The target was an acyltransferase from Arenimonas maotaiensis.

Target sequence: MGKECSLNPYSIIHGSGGVVIGDYVRIGSHVIFVSANHVFDQVDVPIHFQGIESKGIIVEDDVWIGGGVTVLDGVRIGKGSVIAAGAVVNKDVLPYSIVGGVPAKVIRMRNE

Starting minibinder sequence: QLIIDPKAFKSDKKSVDLQLSNSSKDSKLDLKATVYDDDGKKVATLKLDDGKTKAKKTIKKMKNPYDFTIILENLN

Folding the sequences together gives this model.
């Protein structure tokens, strides 16, 4: 039985890709989920005219997201991971890892 | 599991179908979602409270249905 998520006092979701949050997830203040990207592959076309892609964001169970974290589109945050405050998460986070920084890098594994 | 599922439509209607769902029946997490358009104007409010597991709203006549912001608040 999924239980006991925390979100204090609010989070921000920008974009149309959506967010899925598992159980026992703790979300710090002022966390931003950016669930869309502008396409920018063509260097000779203004970005404004290249469109938007939306993959969505998945946060698995037992994750702790620190305050002031930004999570980018297409990211899966693996079960049991910890995201240090202020990080920018631009890639999938392996289960049970602790990540931080801009862009986020693995600091260590919880099970080490 | 909590799902925030906006679905944007660029057709003649220019709309967003927003669905919130929480599959945990024992959840005490009461939530309010407030949607702002790209001019910062409030265009919708949804709540998951009082034991509700789903809430839906269609937001019509959006200038840009792909560019909006949801403020998701804890009501507890």

However plausible, all structures and binding effects described here were computed, not measured.

## Variant 1: I3P and I4R

Both swaps fell in the binder's first strand, where I3 rested on target V20, and I4 contacted target I13 and V19 and paired backbones with the latter. In the predictions, the variant looked like a far worse binder than its parent, the starting design, and had no reliable bound pose. Proline cannot donate a backbone hydrogen bond and arginine brings charge to a nonpolar patch, so either could have disrupted the pairing.

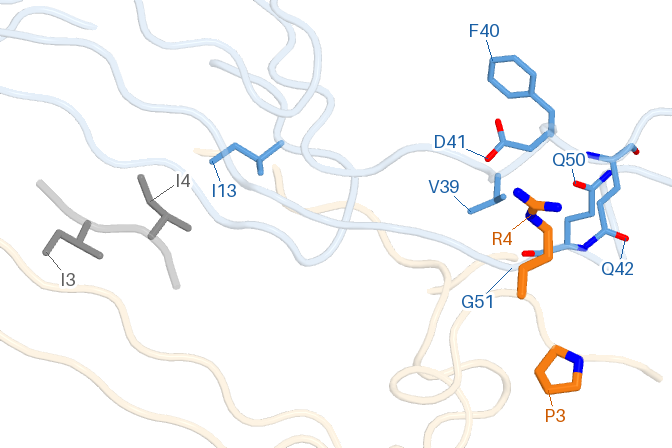
I3P and I4R overlaid on the parent's pose, with old side chains gray, new ones orange and target residues, including I13, V39 and F40, blue. In every panel, a dashed line is a polar contact in that particular model; the text counts only contacts that most of the models share.

## Variant 2: I71V

Binder I71, in strand 6, lay against target Y10. The binder bearing I71V was predicted to engage the target about as tightly as the parent, which was retained. Valine still reached Y10, suggesting that isoleucine's extra carbon added little.

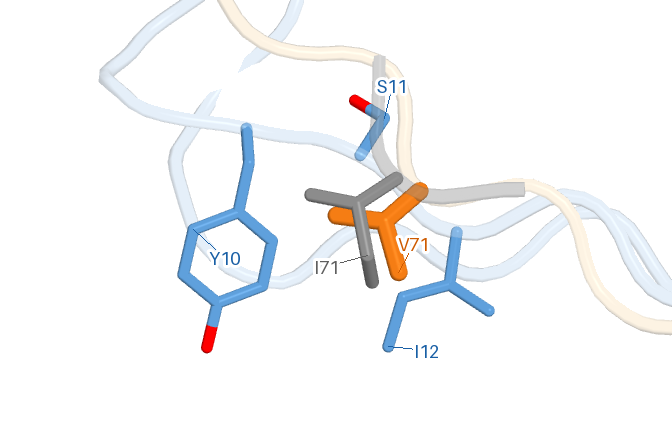
I71V beside target Y10, S11 and I12.

## Variant 3: L29E

Binder loop residue L29 only grazed target C5. The computed consequence of L29E for complex formation was a large loss, and the binder could not be placed with confidence. So slight a contact does not explain this, although leucine may have supported the binder's own fold.

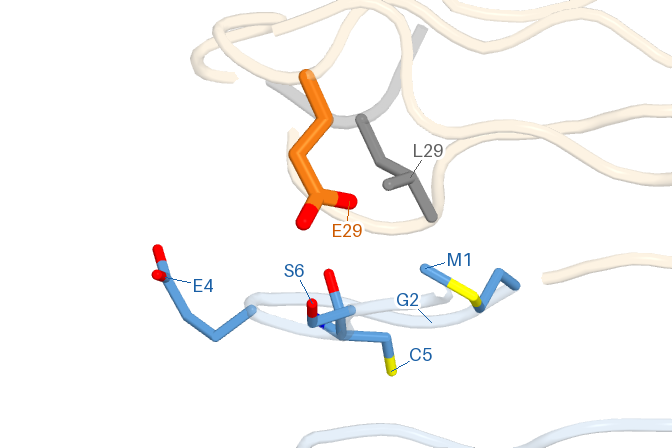
L29E near target M1, G2, E4, C5 and S6.

## Variant 4: I70V

In strand 6, binder I70 shared a backbone hydrogen bond with target I13. For the I70V variant, predicted binding deteriorated sharply, and no dependable pose emerged. Valine can make the same bond, so the contacts leave the loss unexplained. Isoleucine's particular shape may have helped seat the strand.

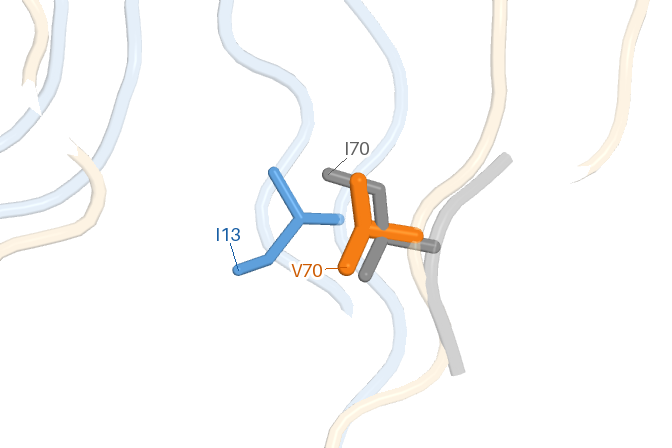
I70V beside target I13.

## Variant 5: I70L

Binder I70, the backbone partner of target I13, was next swapped for its isomer. With I70L, the modelled association was disfavored relative to the parent. Leucine kept the hydrogen bond and also leaned on I13, but binder S24 lost contact with target G2. As neither valine nor leucine matched isoleucine, both size and branching probably mattered here.

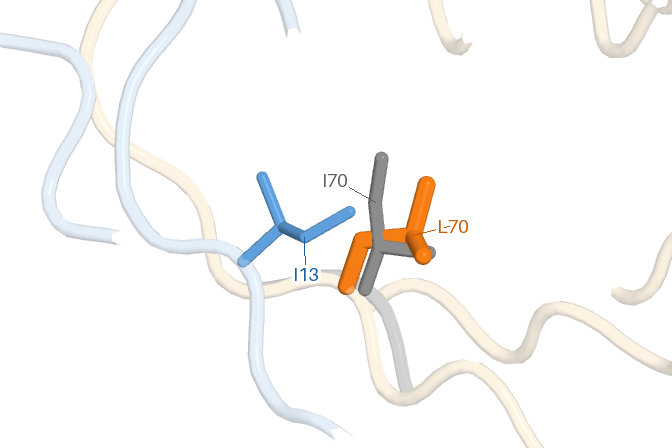
I70L beside target I13.

## Variant 6: Q1R and F68P

Binder Q1 touched target V20 and hydrogen-bonded through its backbone to target D23. Binder loop residue F68 covered target G15 and S16, pairing backbones with G15. The doubly swapped form was predicted to grip the target more tightly and became the parent.

R1 stayed on V20 and traded the D23 bond for a salt bridge with target E60. P68 preserved phenylalanine's contacts, while binder Y66 gained a hydrogen bond to S16 and binder D67 settled against target H14 and I52. Charge pairing, a loop stiffened by proline, or both could explain the gain.

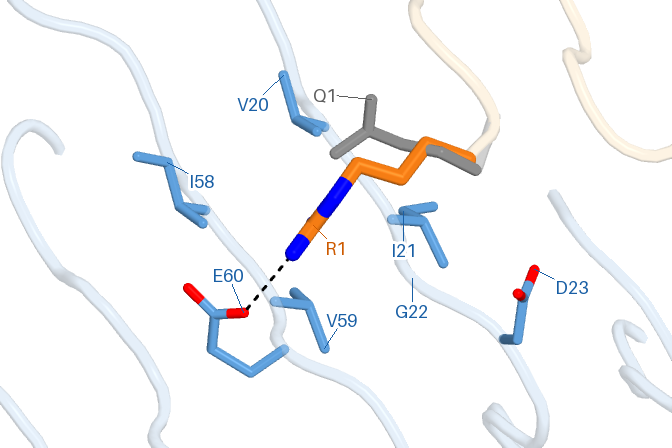
Q1R with nearby target residues, including V20, D23 and E60.

## Variant 7: S24T and L72Y

Binder loop residue S24 touched target G2 and hydrogen-bonded to the backbone of target K3. In strand 6, binder L72 met target L7 and paired backbones with target S11. The modelled variant looked like a much poorer binder than the parent and lacked a credible pose. Tyrosine may have been too bulky beside L7, or threonine's methyl group may have crowded the loop.

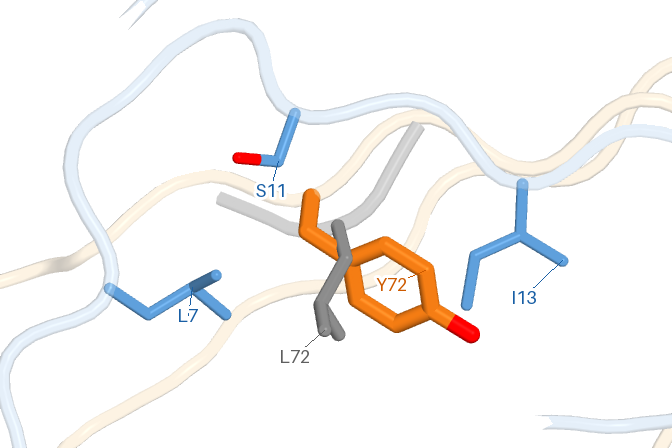
L72Y among target L7, S11 and I13.

## Variant 8: S24N and P68Q

These swaps altered two binder loops, at S24, which contacted target G2 and K3, and at P68, which sat over target G15 and S16. The binder bearing both was expected to engage the target less tightly than the parent.

N24 touched G2 and K3 but lacked serine's hydrogen bond. Q68 exchanged close packing for extra hydrogen bonds to target H14 and G15. Binder Y66 lost its bond to S16, and binder D67 left target I52. Both contacts had arrived alongside proline, hinting that its ring organized the loop, though S24N may share the blame.

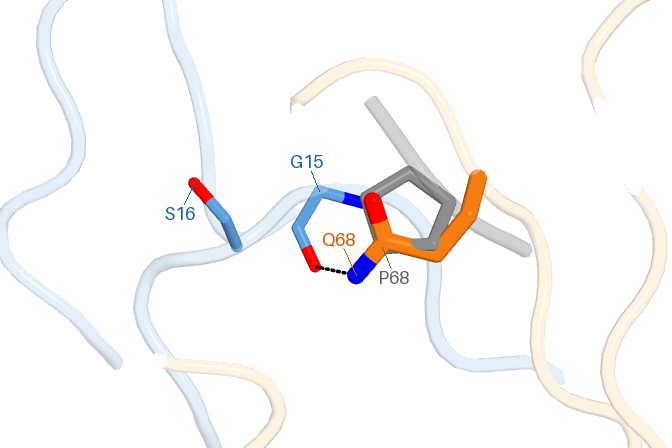
P68Q beside target G15 and S16.

## Variant 9: N74Q

In strand 6, binder N74 lay against target L7, hydrogen-bonded to that residue's backbone and paired backbones with target P9. N74Q brought a predicted gain in complex formation and was carried forward. Glutamine kept these contacts, while binder S24 switched its hydrogen bond from target K3 to target D23. The longer amide may have reached L7 with less strain, but the contacts gave no clear cause.

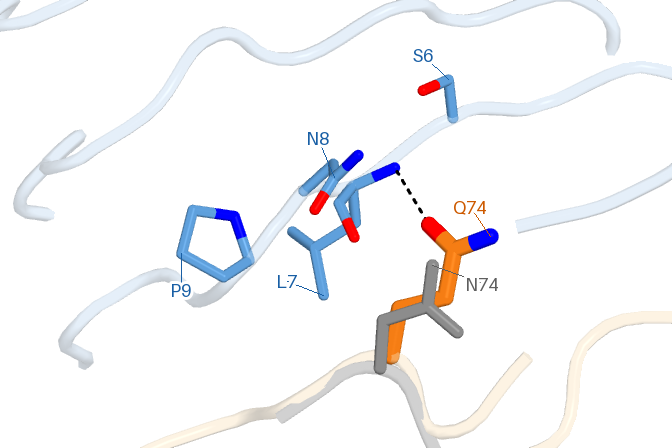
N74Q alongside target S6, L7, N8 and P9.

## Variant 10: L29Q and L72E

In this parent, binder L29 rested on target M1 and C5, and binder L72 contacted target L7 and S11. With both swaps, computed binding deteriorated severely, leaving no trustworthy pose. Polar side chains are costly to bury, so replacing either leucine could have undermined the interface or the binder's fold.

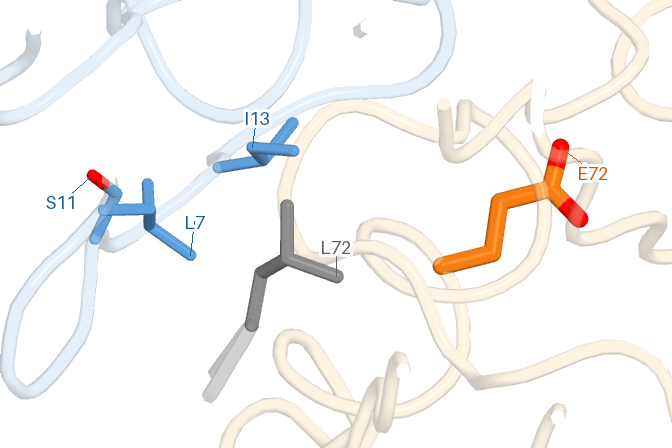
L72E overlaid on the parent's pose, with target L7, S11 and I13.

## Variant 11: I3L and L31R

Binder I3 lay on target V20, while L31, in the binder's third strand, just brushed target L7. For the binder carrying both swaps, the predicted association was strongly disfavored relative to the parent. No convincing complex was found. Arginine may have put a charge into a nonpolar part of the binder, although leucine also lacks the beta branching that suits a strand at position 3.

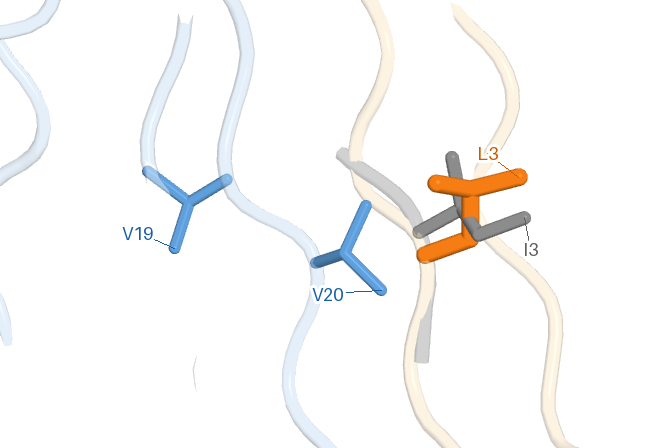
I3L beside target V19 and V20.

## Variant 12: R1E and I71V

In the parent's model, binder R1 touched target V20, and binder I71 touched target Y10. The variant looked like a worse binder than the parent in the predictions, though both contacts survived. Binder Y66 lost its backbone pairing with target S16. Since I71V alone had been neutral, R1E was the likelier cause, perhaps through repulsion from the target's nearby D23 and E60.

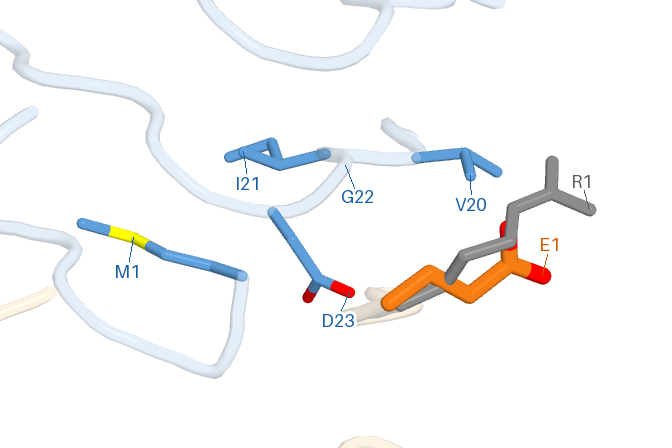
R1E with nearby target residues, including M1, V20 and D23.

## Variant 13: D67E and P68F

Binder D67 hydrogen-bonded to target H14 and nestled against both it and target I52, while binder P68 covered target G15 and S16. The binder bearing both swaps was predicted to engage the target far less tightly than the parent.

E67 kept I52 but bonded to target H38 instead. F68 retained proline's contacts and added a bond from its backbone to H14, and binder R1 came off target V20. Without proline the loop may have shifted, though this variant could not separate the two swaps.

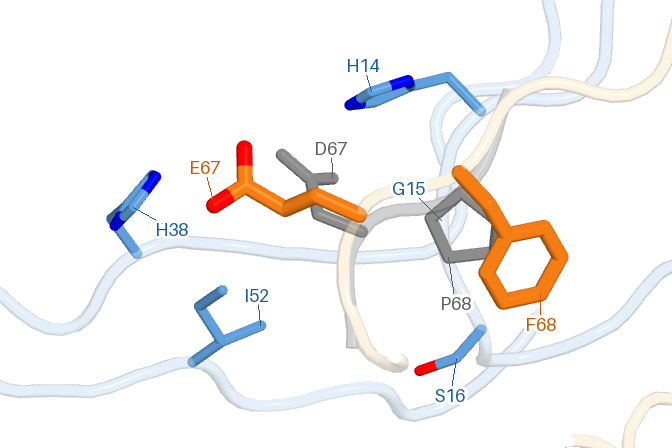
D67E and P68F with target H14, G15, S16, H38 and I52.

## Variant 14: I3V and D67E

Here the swap at binder D67, next to target H14 and I52, was combined with shortening binder I3, which rested on target V20. Modelled complex formation showed a gain, and the variant became the parent.

V3 still met V20, and E67 kept both the hydrogen bond to H14 and the I52 contact. Neither swap could be credited alone. Glutamate was evidently acceptable beside P68, which suggested that the previous loss came from P68F or its combination with D67E.

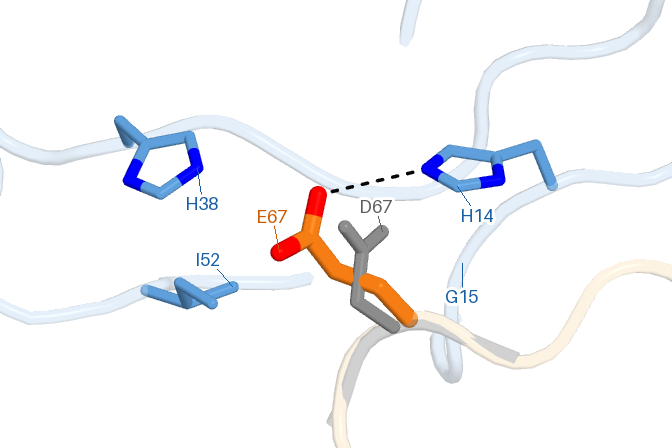
D67E with target H14, G15, H38 and I52.

## Variant 15: K47L

K47, in the binder's fourth strand, had no lasting contact with the target. For K47L, predicted binding persisted essentially unchanged, and the swap was not kept. Leucine found no regular partner either, consistent with a position away from the interface.

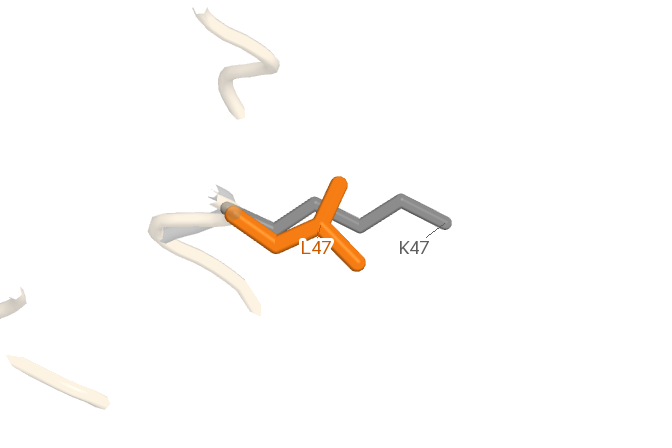
K47L, with no target residue near enough to draw.

## Variant 16: P6A and S27G

Binder P6, in strand 1, fitted against target S16 and G18. Binder loop residue S27 touched target G2 and hydrogen-bonded to its backbone. With both swaps, the computed association was less favorable than the parent's.

A6 only skimmed target G15 and S16, and G27 scarcely reached target E4. Binder S24 also left G2. New contacts from binder I70 and E73 to target I13 and Y10, respectively, apparently did not compensate. Both swaps removed atoms and added flexibility, so either could have loosened the fit.

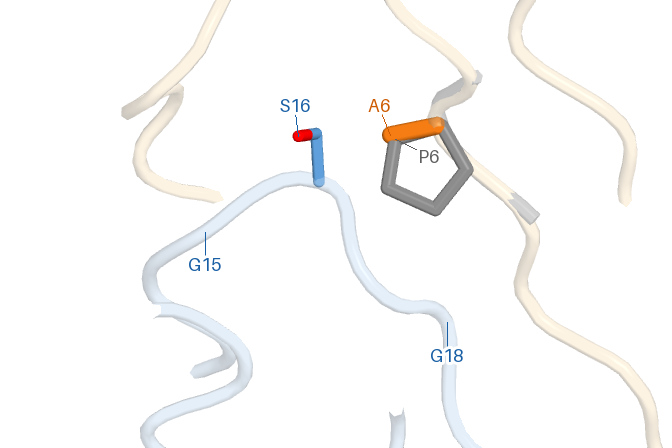
P6A near target G15, S16 and G18.

## Variant 17: A8P and S15A

Binder A8, in strand 1, lightly touched target S16, and binder loop residue S15 had no consistent target partner. This form was predicted to grip the target about as tightly as the parent and was not carried forward. P8 pressed closer to S16, but binder P6 lost target G18 and binder Y66 lost target I52, so the changes may have cancelled out.

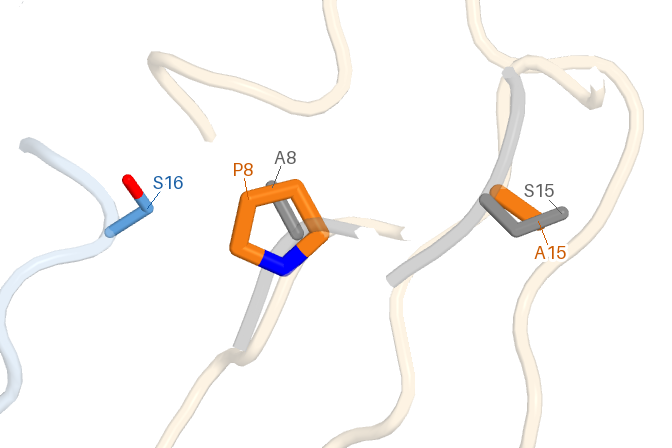
A8P and S15A, shown with target S16.

## Variant 18: I4L and N22D

Binder I4 lay against target I13 and paired backbones with target V19. Binder N22, in strand 2, hydrogen-bonded to the backbone of target M1. As modelled, the variant looked like a weaker binder than the parent.

Those contacts disappeared, leaving L4 grazing target G18 and D22 grazing target M1 and G2. Binder R1 gained backbone pairing with M1, and binder E73 met target Y10. Leucine may have displaced the first strand, while aspartate lacks asparagine's side-chain hydrogen bond donor.

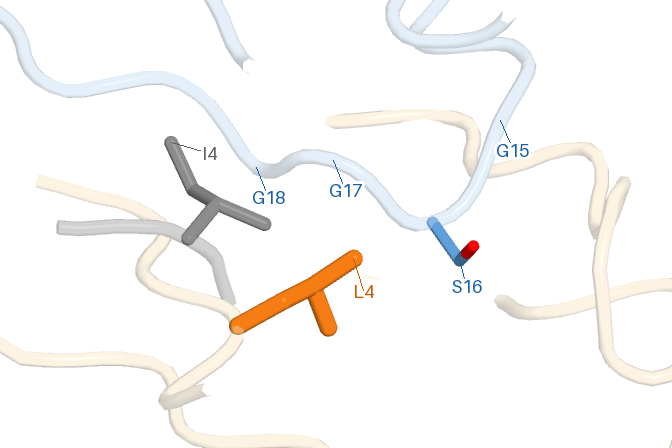
I4L near target G15, S16, G17 and G18, with the parent overlaid on the variant's pose.

## Variant 19: I4R and Y66H

Binder I4 held target I13 and V19, while binder loop residue Y66 bonded through its backbone to target S16 and leaned on target I52. The binder bearing both swaps was expected to engage the target much less tightly than the parent.

H66 reproduced tyrosine's contacts, but R4 made no stable ones. Binder V3, P6 and N22 also lost target V20, G18 and M1, respectively, although binder I70 gained target I13 and binder E73 gained target Y10. The losses clustered around the first strand, pointing to arginine as the likelier cause.

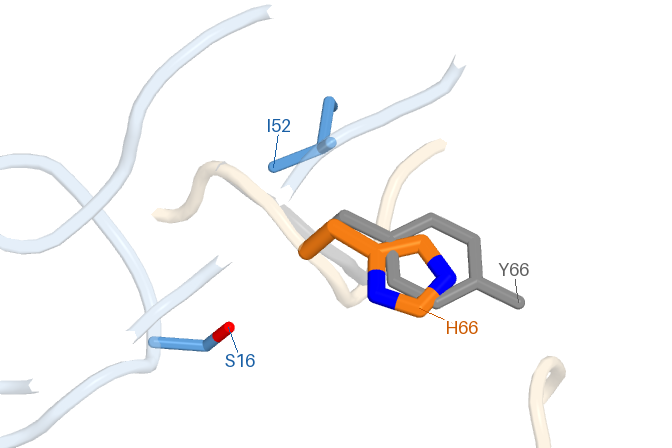
Y66H beside target S16 and I52.

## The resulting design

The best design was variant 14, which carried Q1R, I3V, D67E, F68P and N74Q. It was predicted to bind far better than the starting design, and its interface was modelled with confidence.

Final sequence: RLVIDPKAFKSDKKSVDLQLSNSSKDSKLDLKATVYDDDGKKVATLKLDDGKTKAKKTIKKMKNPYEPTIILEQLN

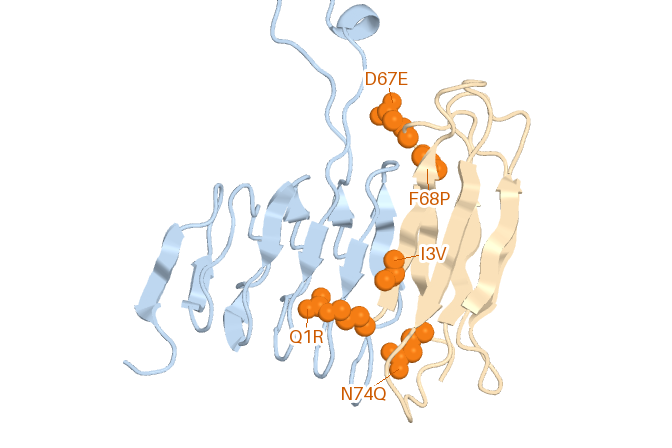
The whole final complex, with the target pale blue, the binder pale orange and side chains that differ from the start as orange spheres.

## What the predictions favored

The predictions favored a binder that paired two strands with the target's backbone and backed them with closely fitting nonpolar side chains. Binder L2 and I4 paired with target I21 and V19, while binder I70, L72 and Q74 paired with target I13, S11 and P9. Isoleucine did best of the residues tried at binder positions 4 and 70, as did leucine at 72 and glutamine at 74. Valine sufficed at 3 and 71, against target V20 and Y10.

Around these strands, the models preferred arginine at binder position 1, near target E60, and proline at 68, over target G15 and S16. An acidic residue at binder position 67 reached target H14. The binder's small polar N22, S24 and S27 met the target's N-terminus, and binder P6 fitted against target S16 and G18. Many of these preferences came from paired swaps and remained tentative.

The predictions argued against charged or polar replacements for binder I4, L29, L31 and L72, an acid at position 1, and removal of the prolines at 6 and 68. At binder I70, even conservative swaps were best avoided.